The binder covers a patch of beta strands and flanking loops on a bacterial enzyme of the catechol 2,3-dioxygenase-like lactoylglutathione lyase family. Two phenylalanines, a tryptophan and several aliphatic side chains make this surface oily, with charged residues around it and a strand whose backbone is open to hydrogen bonding.

The target sequence is: MLDHMTFRVTDISRAKTFYSAALAPLGYSLCFEGNFGSNIVGFAYPDAAEPDGKKADVWFIDGPSPYGGPPSTSGCHLAWRAQNRAQVDAFYRAAMAAGAKDNGAPGLRPDYHANYYGAFVIDPEGNNIEAVCHLPE

The starting design, a helical minibinder of 70 residues, is: SNAYLEAIFAIVDAMEALSPEEKAEIKKKIEKLVRRGAPFDEIALMILYNAKENPEKADKMVRNMKVYDN

Computed backbone of the complex, before any changes:
């Protein structure tokens, strides 16, 4: 399993606003903010197995990369697991209201498997962001 | 990572404007930051650079961190 990911963005305030809205239906909330020359925000979901009761698995940072490469993360595809189909619907509505580009309204994707229920949006940096539920409801 | 964490703690300890309680709270926030998987190498380098070049800015960096526990 992935433990955590950091995405580089061109506009941290835009990323903070967008992902605060888009990930809230999936149970995420802002868990950290800081300015260290680069701005950093982190998002976490409740996880009783974690020492402080939450898992912070997605982070955003602006400013130049010390590793090289482009100034922002783009063209990535990420899928968040939803607990039910209503969360997929709410993710799509929240992301679209926050200014995402449509990339696939909520619905079954039977070509993947019978219960695959997913929605897709393009975030402000050009990443394909998905919420998916594998359950029949 | 151990070396960065020790260096940052030494900088926090040297900040005369902070009480011992404030220093302890800032160190707990830094430990959470590392444990949560933040990009700590980038954060540590920015603090270390500014502690040498602009100590007031380094002080603000560690004091203005916001950790949300709810």
């Amino acid at each position: 399993m992935l433990d955590h990911m950091t995405f580089r963005v061109t506009d941290i305030s835009r990323a903070k606003t967008f992902y605060s809205a888009a990930l809230a239906p999936l149970g995420y909330s802002l868990c950290f903010e800081g300015n260290f020359g680069s701005n950093i925000v982190g998002f976490a979901y409740p996880d009783a197995a974690e020492p402080d009761g939450k898992k912070a698995d997605v982070w955003f940072i602006d400013g130049p990369s010390p590793y090289g490469g482009p100034p922002s993360t783009s063209g990535c595809h990420l899928a968040w697991r939803a607990q039910n189909r209503a969360q997929v619907d709410a993710f799509y509505r929240a992301a679209m209201a926050a200014g995402a580009k449509d990339n696939g309204a909520p619905g079954l994707r039977p070509d993947y498997h019978a219960n695959y229920y997913g929605a897709f949006v393009i975030d402000p940096e050009g990443n394909n962001i998905e919420a998916v539920c594998h359950l029949p409801e | 990572s151990n070396a960065y964490l020790e260096a940052i703690f030494a900088i926090v300890d040297a900040m005369e404007a902070l009480s011992p309680e404030e220093k302890a709270e800032i160190k707990k926030k830094i430990e959470k930051l590392v444990r949560r998987g933040a990009p700590f190498d980038e954060i540590a380098l920015m603090i270390l650079y500014n502690a040498k070049e602009n100590p007031e800015k380094a002080d603000k960096m560690v004091r203005n961190m916001k950790v949300y526990d709810n």

Every structure described here, and every gain, loss or tie, is computed rather than measured. Each mutant is made from the best design so far, called the template, and compared with it. Changes are always to the binder.

What happens with K32E in helix 2 and N70M at the end of the chain? The mutant ranks worse. Position 32, which only grazed target D52, now sets a negative charge beside that aspartate, while position 70 loses its backbone hydrogen bond to target K54. Either could be responsible.

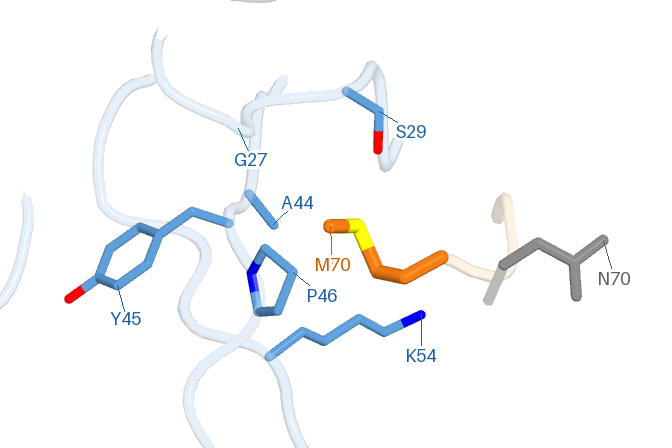
N70M near target S29 and K54, with the old side chain in gray, the new one in orange and target residues in blue. The close-ups each come from a single predicted structure, whose polar contacts are dashed; the text counts only contacts that most of the models share.

How does E42M fare together with M65L? This pair is far less likely to bind, by the model. In the template, E42 in helix 3 forms a salt bridge with target R8, and M65 in the tail lies against target F32 and F36. Methionine cannot replace that salt bridge, but the mutant has no reliable placement to show which change matters.

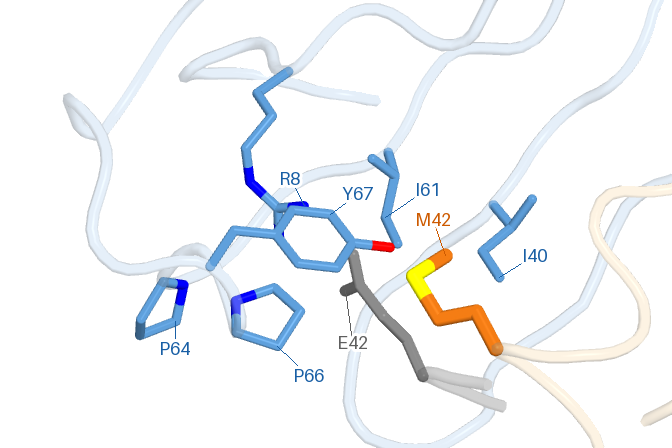
E42M with target R8, I61, P66 and Y67.

What about M46W with D69Y? It ranks far worse. Binder M46, in helix 3, originally rests on target F36, and D69 in the tail sits near the like charge of target D52. Two large rings may be hard to accommodate, though the mutant's position is too uncertain to tell.

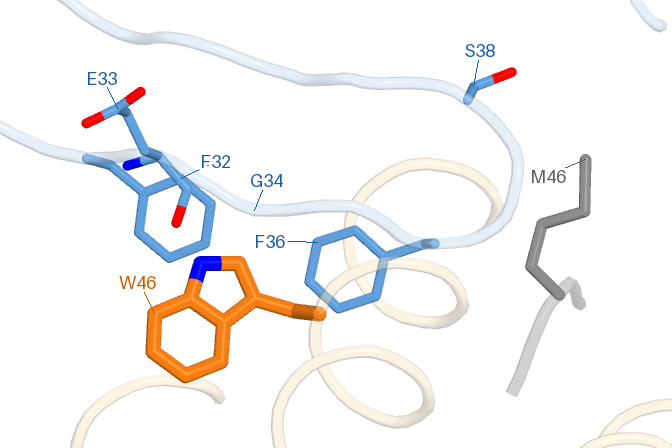
M46W laid onto the earlier design's pose, near target F32, F36 and S38.

Where does R36M plus I43Y land? It ranks worse, with no dependable pose. The template's R36, in helix 2, pairs with target D52 and hydrogen bonds to the backbone of target C31, while I43 in helix 3 touches target F36 and I40. Both sites change, so neither can be singled out.

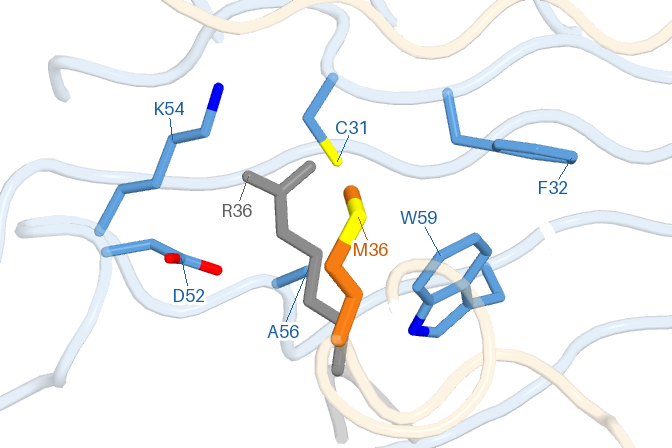
R36M among target C31, D52, K54 and W59.

What does Y68G do to the tail? By the model, binding becomes far less likely. The tyrosine lies along target L30 through E33, its backbone hydrogen bonded to that of target C31. The mutant cannot be placed with confidence, but glycine plausibly removes the packing and loosens the backbone that pairs with the strand.

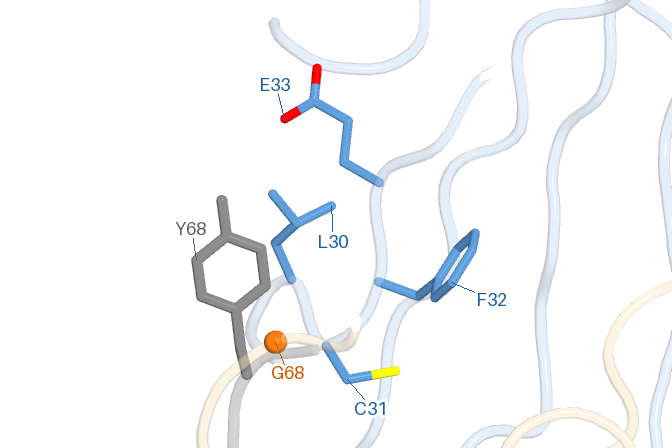
Y68G beside target L30, C31, F32 and E33.

How does E42S do on its own? It ranks worse. Serine has neither the charge to pair with target R8 nor the length that lets glutamate lean on target I61, P66 and Y67. No clear pose emerges, but this single change shows that the glutamate matters to the prediction.

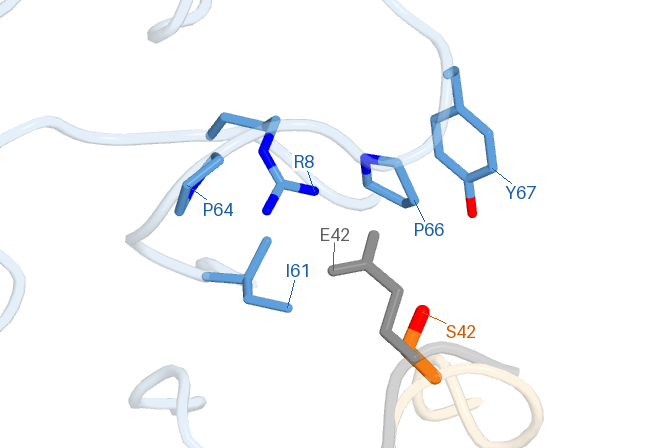
E42S with target R8, I61, P66 and Y67.

And I43M on its own? The mutant is less likely to bind, by the model. Methionine touches target F36 and I40 just as isoleucine does, and binder R35 even gains a contact with target P51. The contacts leave the decline unexplained, although the stiffer, branched isoleucine may fit more snugly.

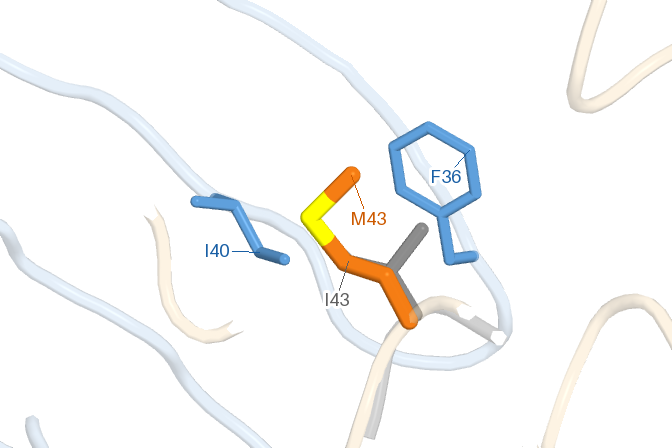
I43M against target F36 and I40.

What comes of R36L? It ranks better and becomes the template. Leucine gives up arginine's salt bridge and hydrogen bonds but still nestles against target K54, A56 and W59, and the neighboring binder R35 takes over the salt bridge to target D52. A compact hydrophobic side chain seems to suit this spot when the charge can be supplied from next door.

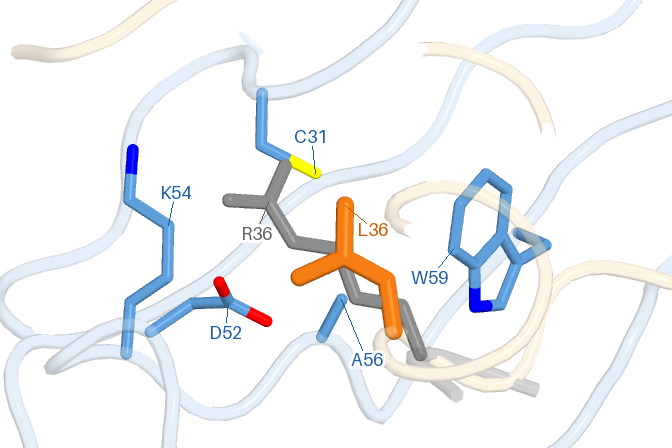
R36L with target D52, K54, A56 and W59.

What is the effect of N50Y in helix 3? The ranking is essentially unchanged, so the template keeps N50. Neither side chain makes a lasting contact with the target in this design, which may be why the swap matters little.

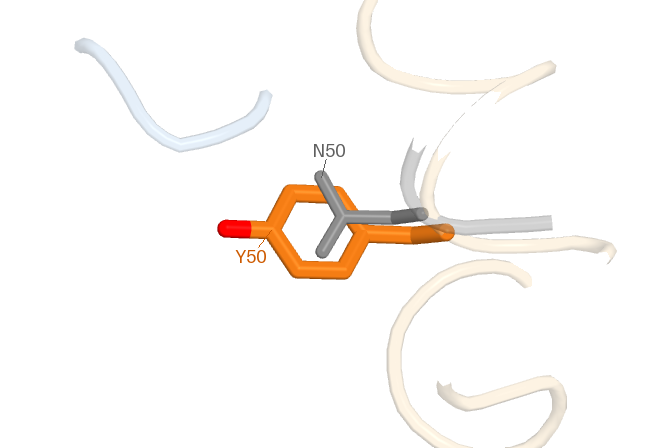
N50Y, with no target residue close enough to be drawn.

How do M61S and V62F fare in helix 4? Together they make binding more likely, by the model, and both are carried forward. S61 keeps methionine's contact with target F36 and adds a hydrogen bond to the backbone of target N35. F62 also reaches target F36, where valine had no steady partner. Elsewhere, binder L36 trades its packing against target A56 and W59 for contact with target C31 and a backbone hydrogen bond to A56. A closer grip on the target's F36 loop is a plausible cause, but the credit belongs to the pair.

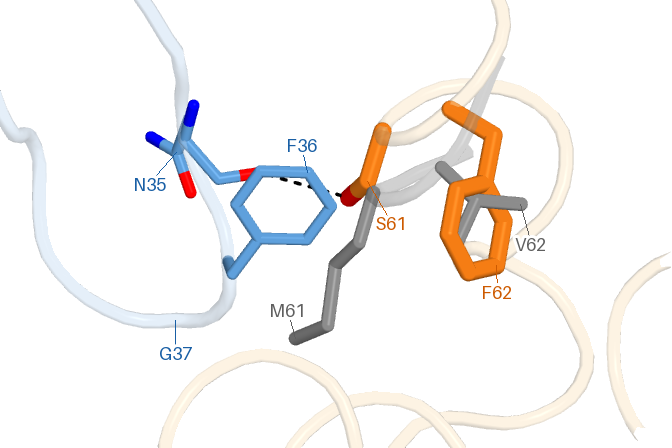
M61S and V62F beside target N35, F36 and G37.

What happens with Y68I? It ranks about the same, and Y68 stays. Isoleucine loses the contact with target F32 and the hydrogen bond to target E33, yet preserves packing against target L30 and C31 and the backbone hydrogen bonds. Set beside the glycine result, this suggests the position needs a substantial side chain, though not necessarily a ring.

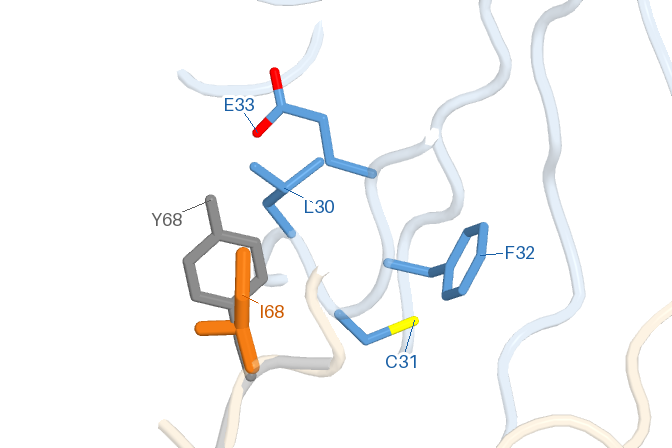
Y68I along target L30, C31, F32 and E33.

What does A38G do in the loop after helix 2? The mutant ranks better and is the new template. Alanine sat against target W59, whereas glycine only brushes target H4, A56 and W59, and binder L36 regains its packing on target A56. Dropping the methyl group and freeing the backbone may let the turn settle more comfortably.

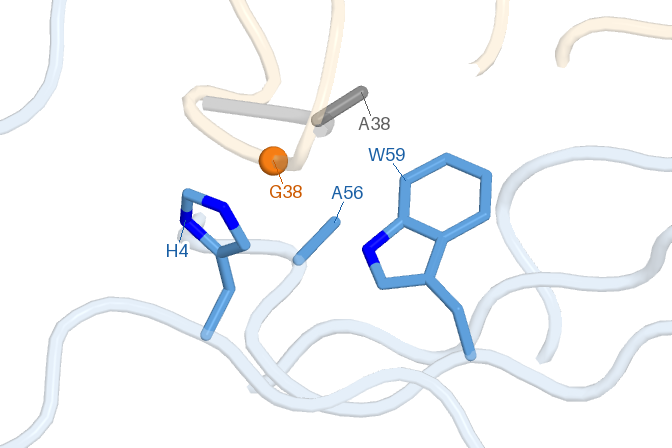
A38G near target H4, A56 and W59.

How about P39A with M46R? By the model, this mutant is less likely to bind. In the loop, alanine keeps proline's contact with target W59 but loses target H4. Binder M46 now lies on target S38, I40 and I61. Arginine there adds hydrogen bonds, but loses I40 and brings a positive charge close to target R8. The repulsion, the lost packing or both could explain the result.

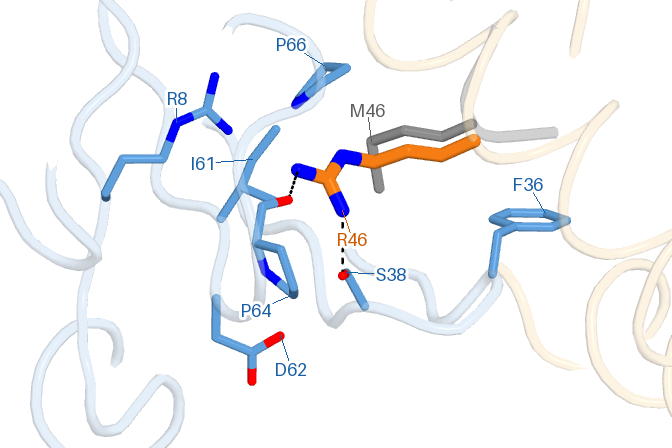
M46R with target R8, S38, I61 and P64.

What follows from E42V plus K66I? It ranks far worse. Valine finds nonpolar contacts but forfeits the salt bridge to target R8 and the hydrogen bonds to target T6 and Y67. In the tail, position 66 loses its backbone pairing with target E33. The whole binder shifts, perhaps because separate anchors give way together.

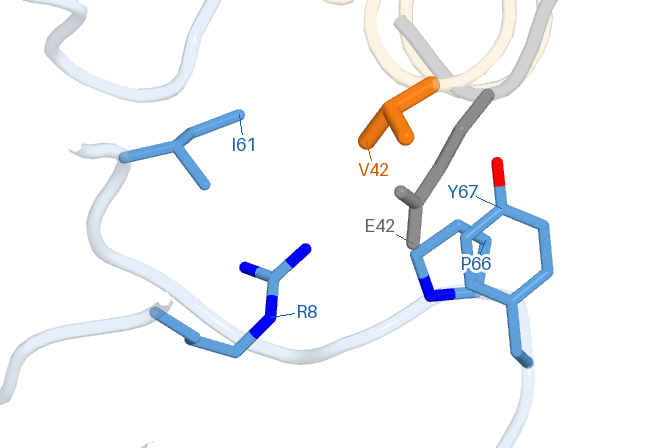
E42V near target R8, I61, P66 and Y67, with the old binder laid onto the new pose.

Where do L33Y and N64E leave the design? It ranks worse. Tyrosine in helix 2 meets the same target residues as leucine, F32 and W59, and position 64 in helix 4 only skims target E33 either way. Extra bulk or neighboring negative charges could be at fault, but the contacts do not settle it.

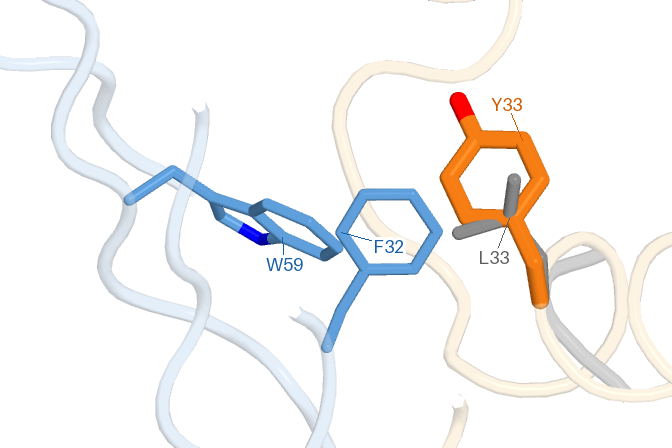
L33Y against target F32 and W59.

How does L36Y compare? Binding is less likely, by the model. Tyrosine reaches target W59 and hydrogen bonds to the backbone of target C31, but the backbone bond to target A56 disappears. Binder R35, G37 and P39 also lose contacts with target P51, K55 and H4, respectively. The larger ring seems to make its contacts at its neighbors' expense.

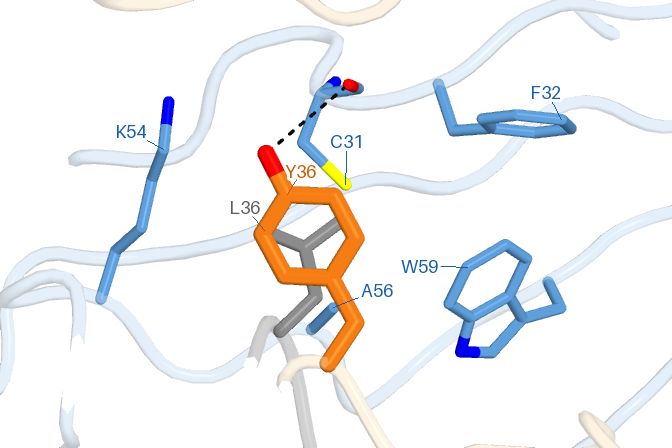
L36Y among target C31, K54, A56 and W59.

What about I47T in helix 3? The mutant ranks worse. Isoleucine presses against target F36, which the smaller, polar threonine hardly reaches. Binder I43 picks up a contact with that ring, apparently without making up the difference, and binder L36 and G37 lose backbone hydrogen bonds to the target.

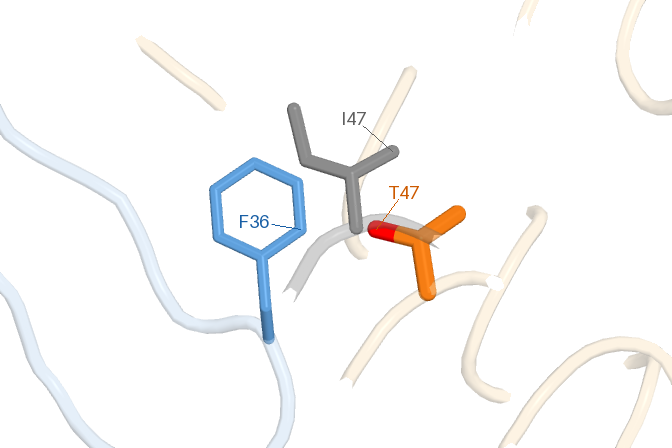
I47T beside target F36.

What does N70E do? The mutant is about as likely to bind as the template, by the model, and the change is not kept. Either residue makes only glancing contact with target S29 and K54, so the added charge appears to find no firm partner.

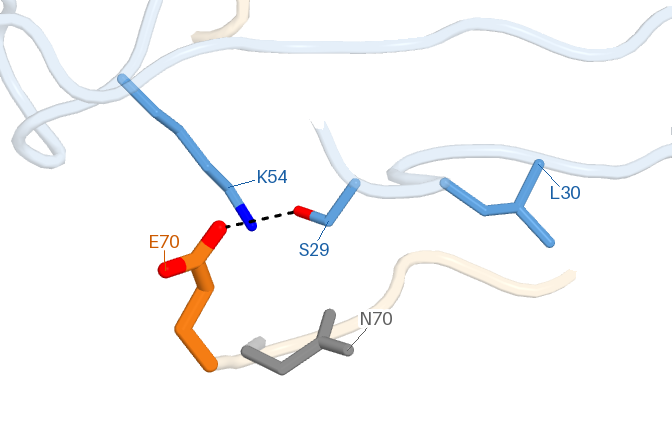
N70E near target S29, L30 and K54.

And G37Q, in the loop after helix 2? It ranks roughly level, so the binder keeps G37. Glutamine preserves the backbone hydrogen bond to target K55 and adds packing against target P51 and K55, with no evident benefit. The backbone may be what counts here.

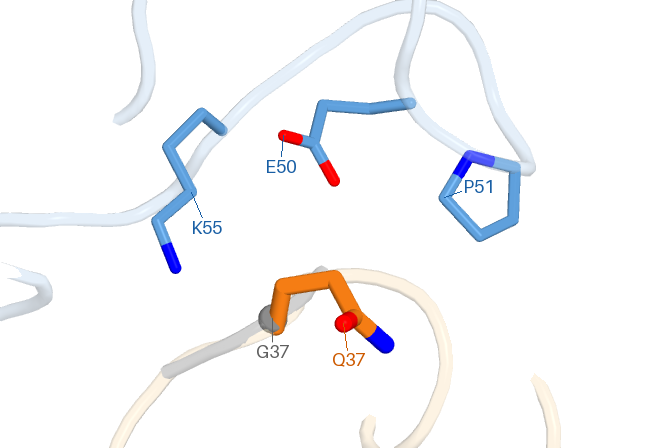
G37Q with target E50, P51 and K55.

The best design of the series carries R36L, A38G, M61S and V62F. It ranks far better than the start, and its interface is predicted with confidence.

Its sequence is: SNAYLEAIFAIVDAMEALSPEEKAEIKKKIEKLVRLGGPFDEIALMILYNAKENPEKADKSFRNMKVYDN

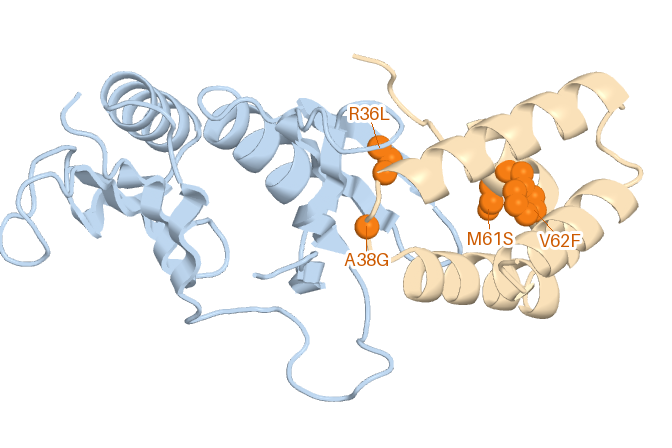
The final complex, with the target in pale blue, the binder in pale orange and the side chains that differ from the start as orange spheres.

Against this target, the predictions favor well-fitted hydrophobic cover for the aromatic residues. Binder L33, M65 and V67 cover target F32, binder L33, P39 and I43 meet target W59, and binder I47, F62 and M65 surround target F36, with S61 hydrogen bonding to the same loop. At the end of helix 2, they prefer leucine to arginine or tyrosine at binder position 36, and glycine to alanine at 38.

They also favor polar anchors around that core: binder E42 paired with target R8, binder R35 with target D52, and a tail whose backbone bonds to the target strand at binder positions 66 and 68, with tyrosine or isoleucine at 68. Binder positions 37 and 70 allow some variation. The changes to avoid are removing the glutamate at 42, stripping 68 to glycine, enlarging L36 to tyrosine, and replacing I43 with methionine or I47 with threonine. Like charges beside target R8 or D52 also look unfavorable, though that evidence comes only from paired changes.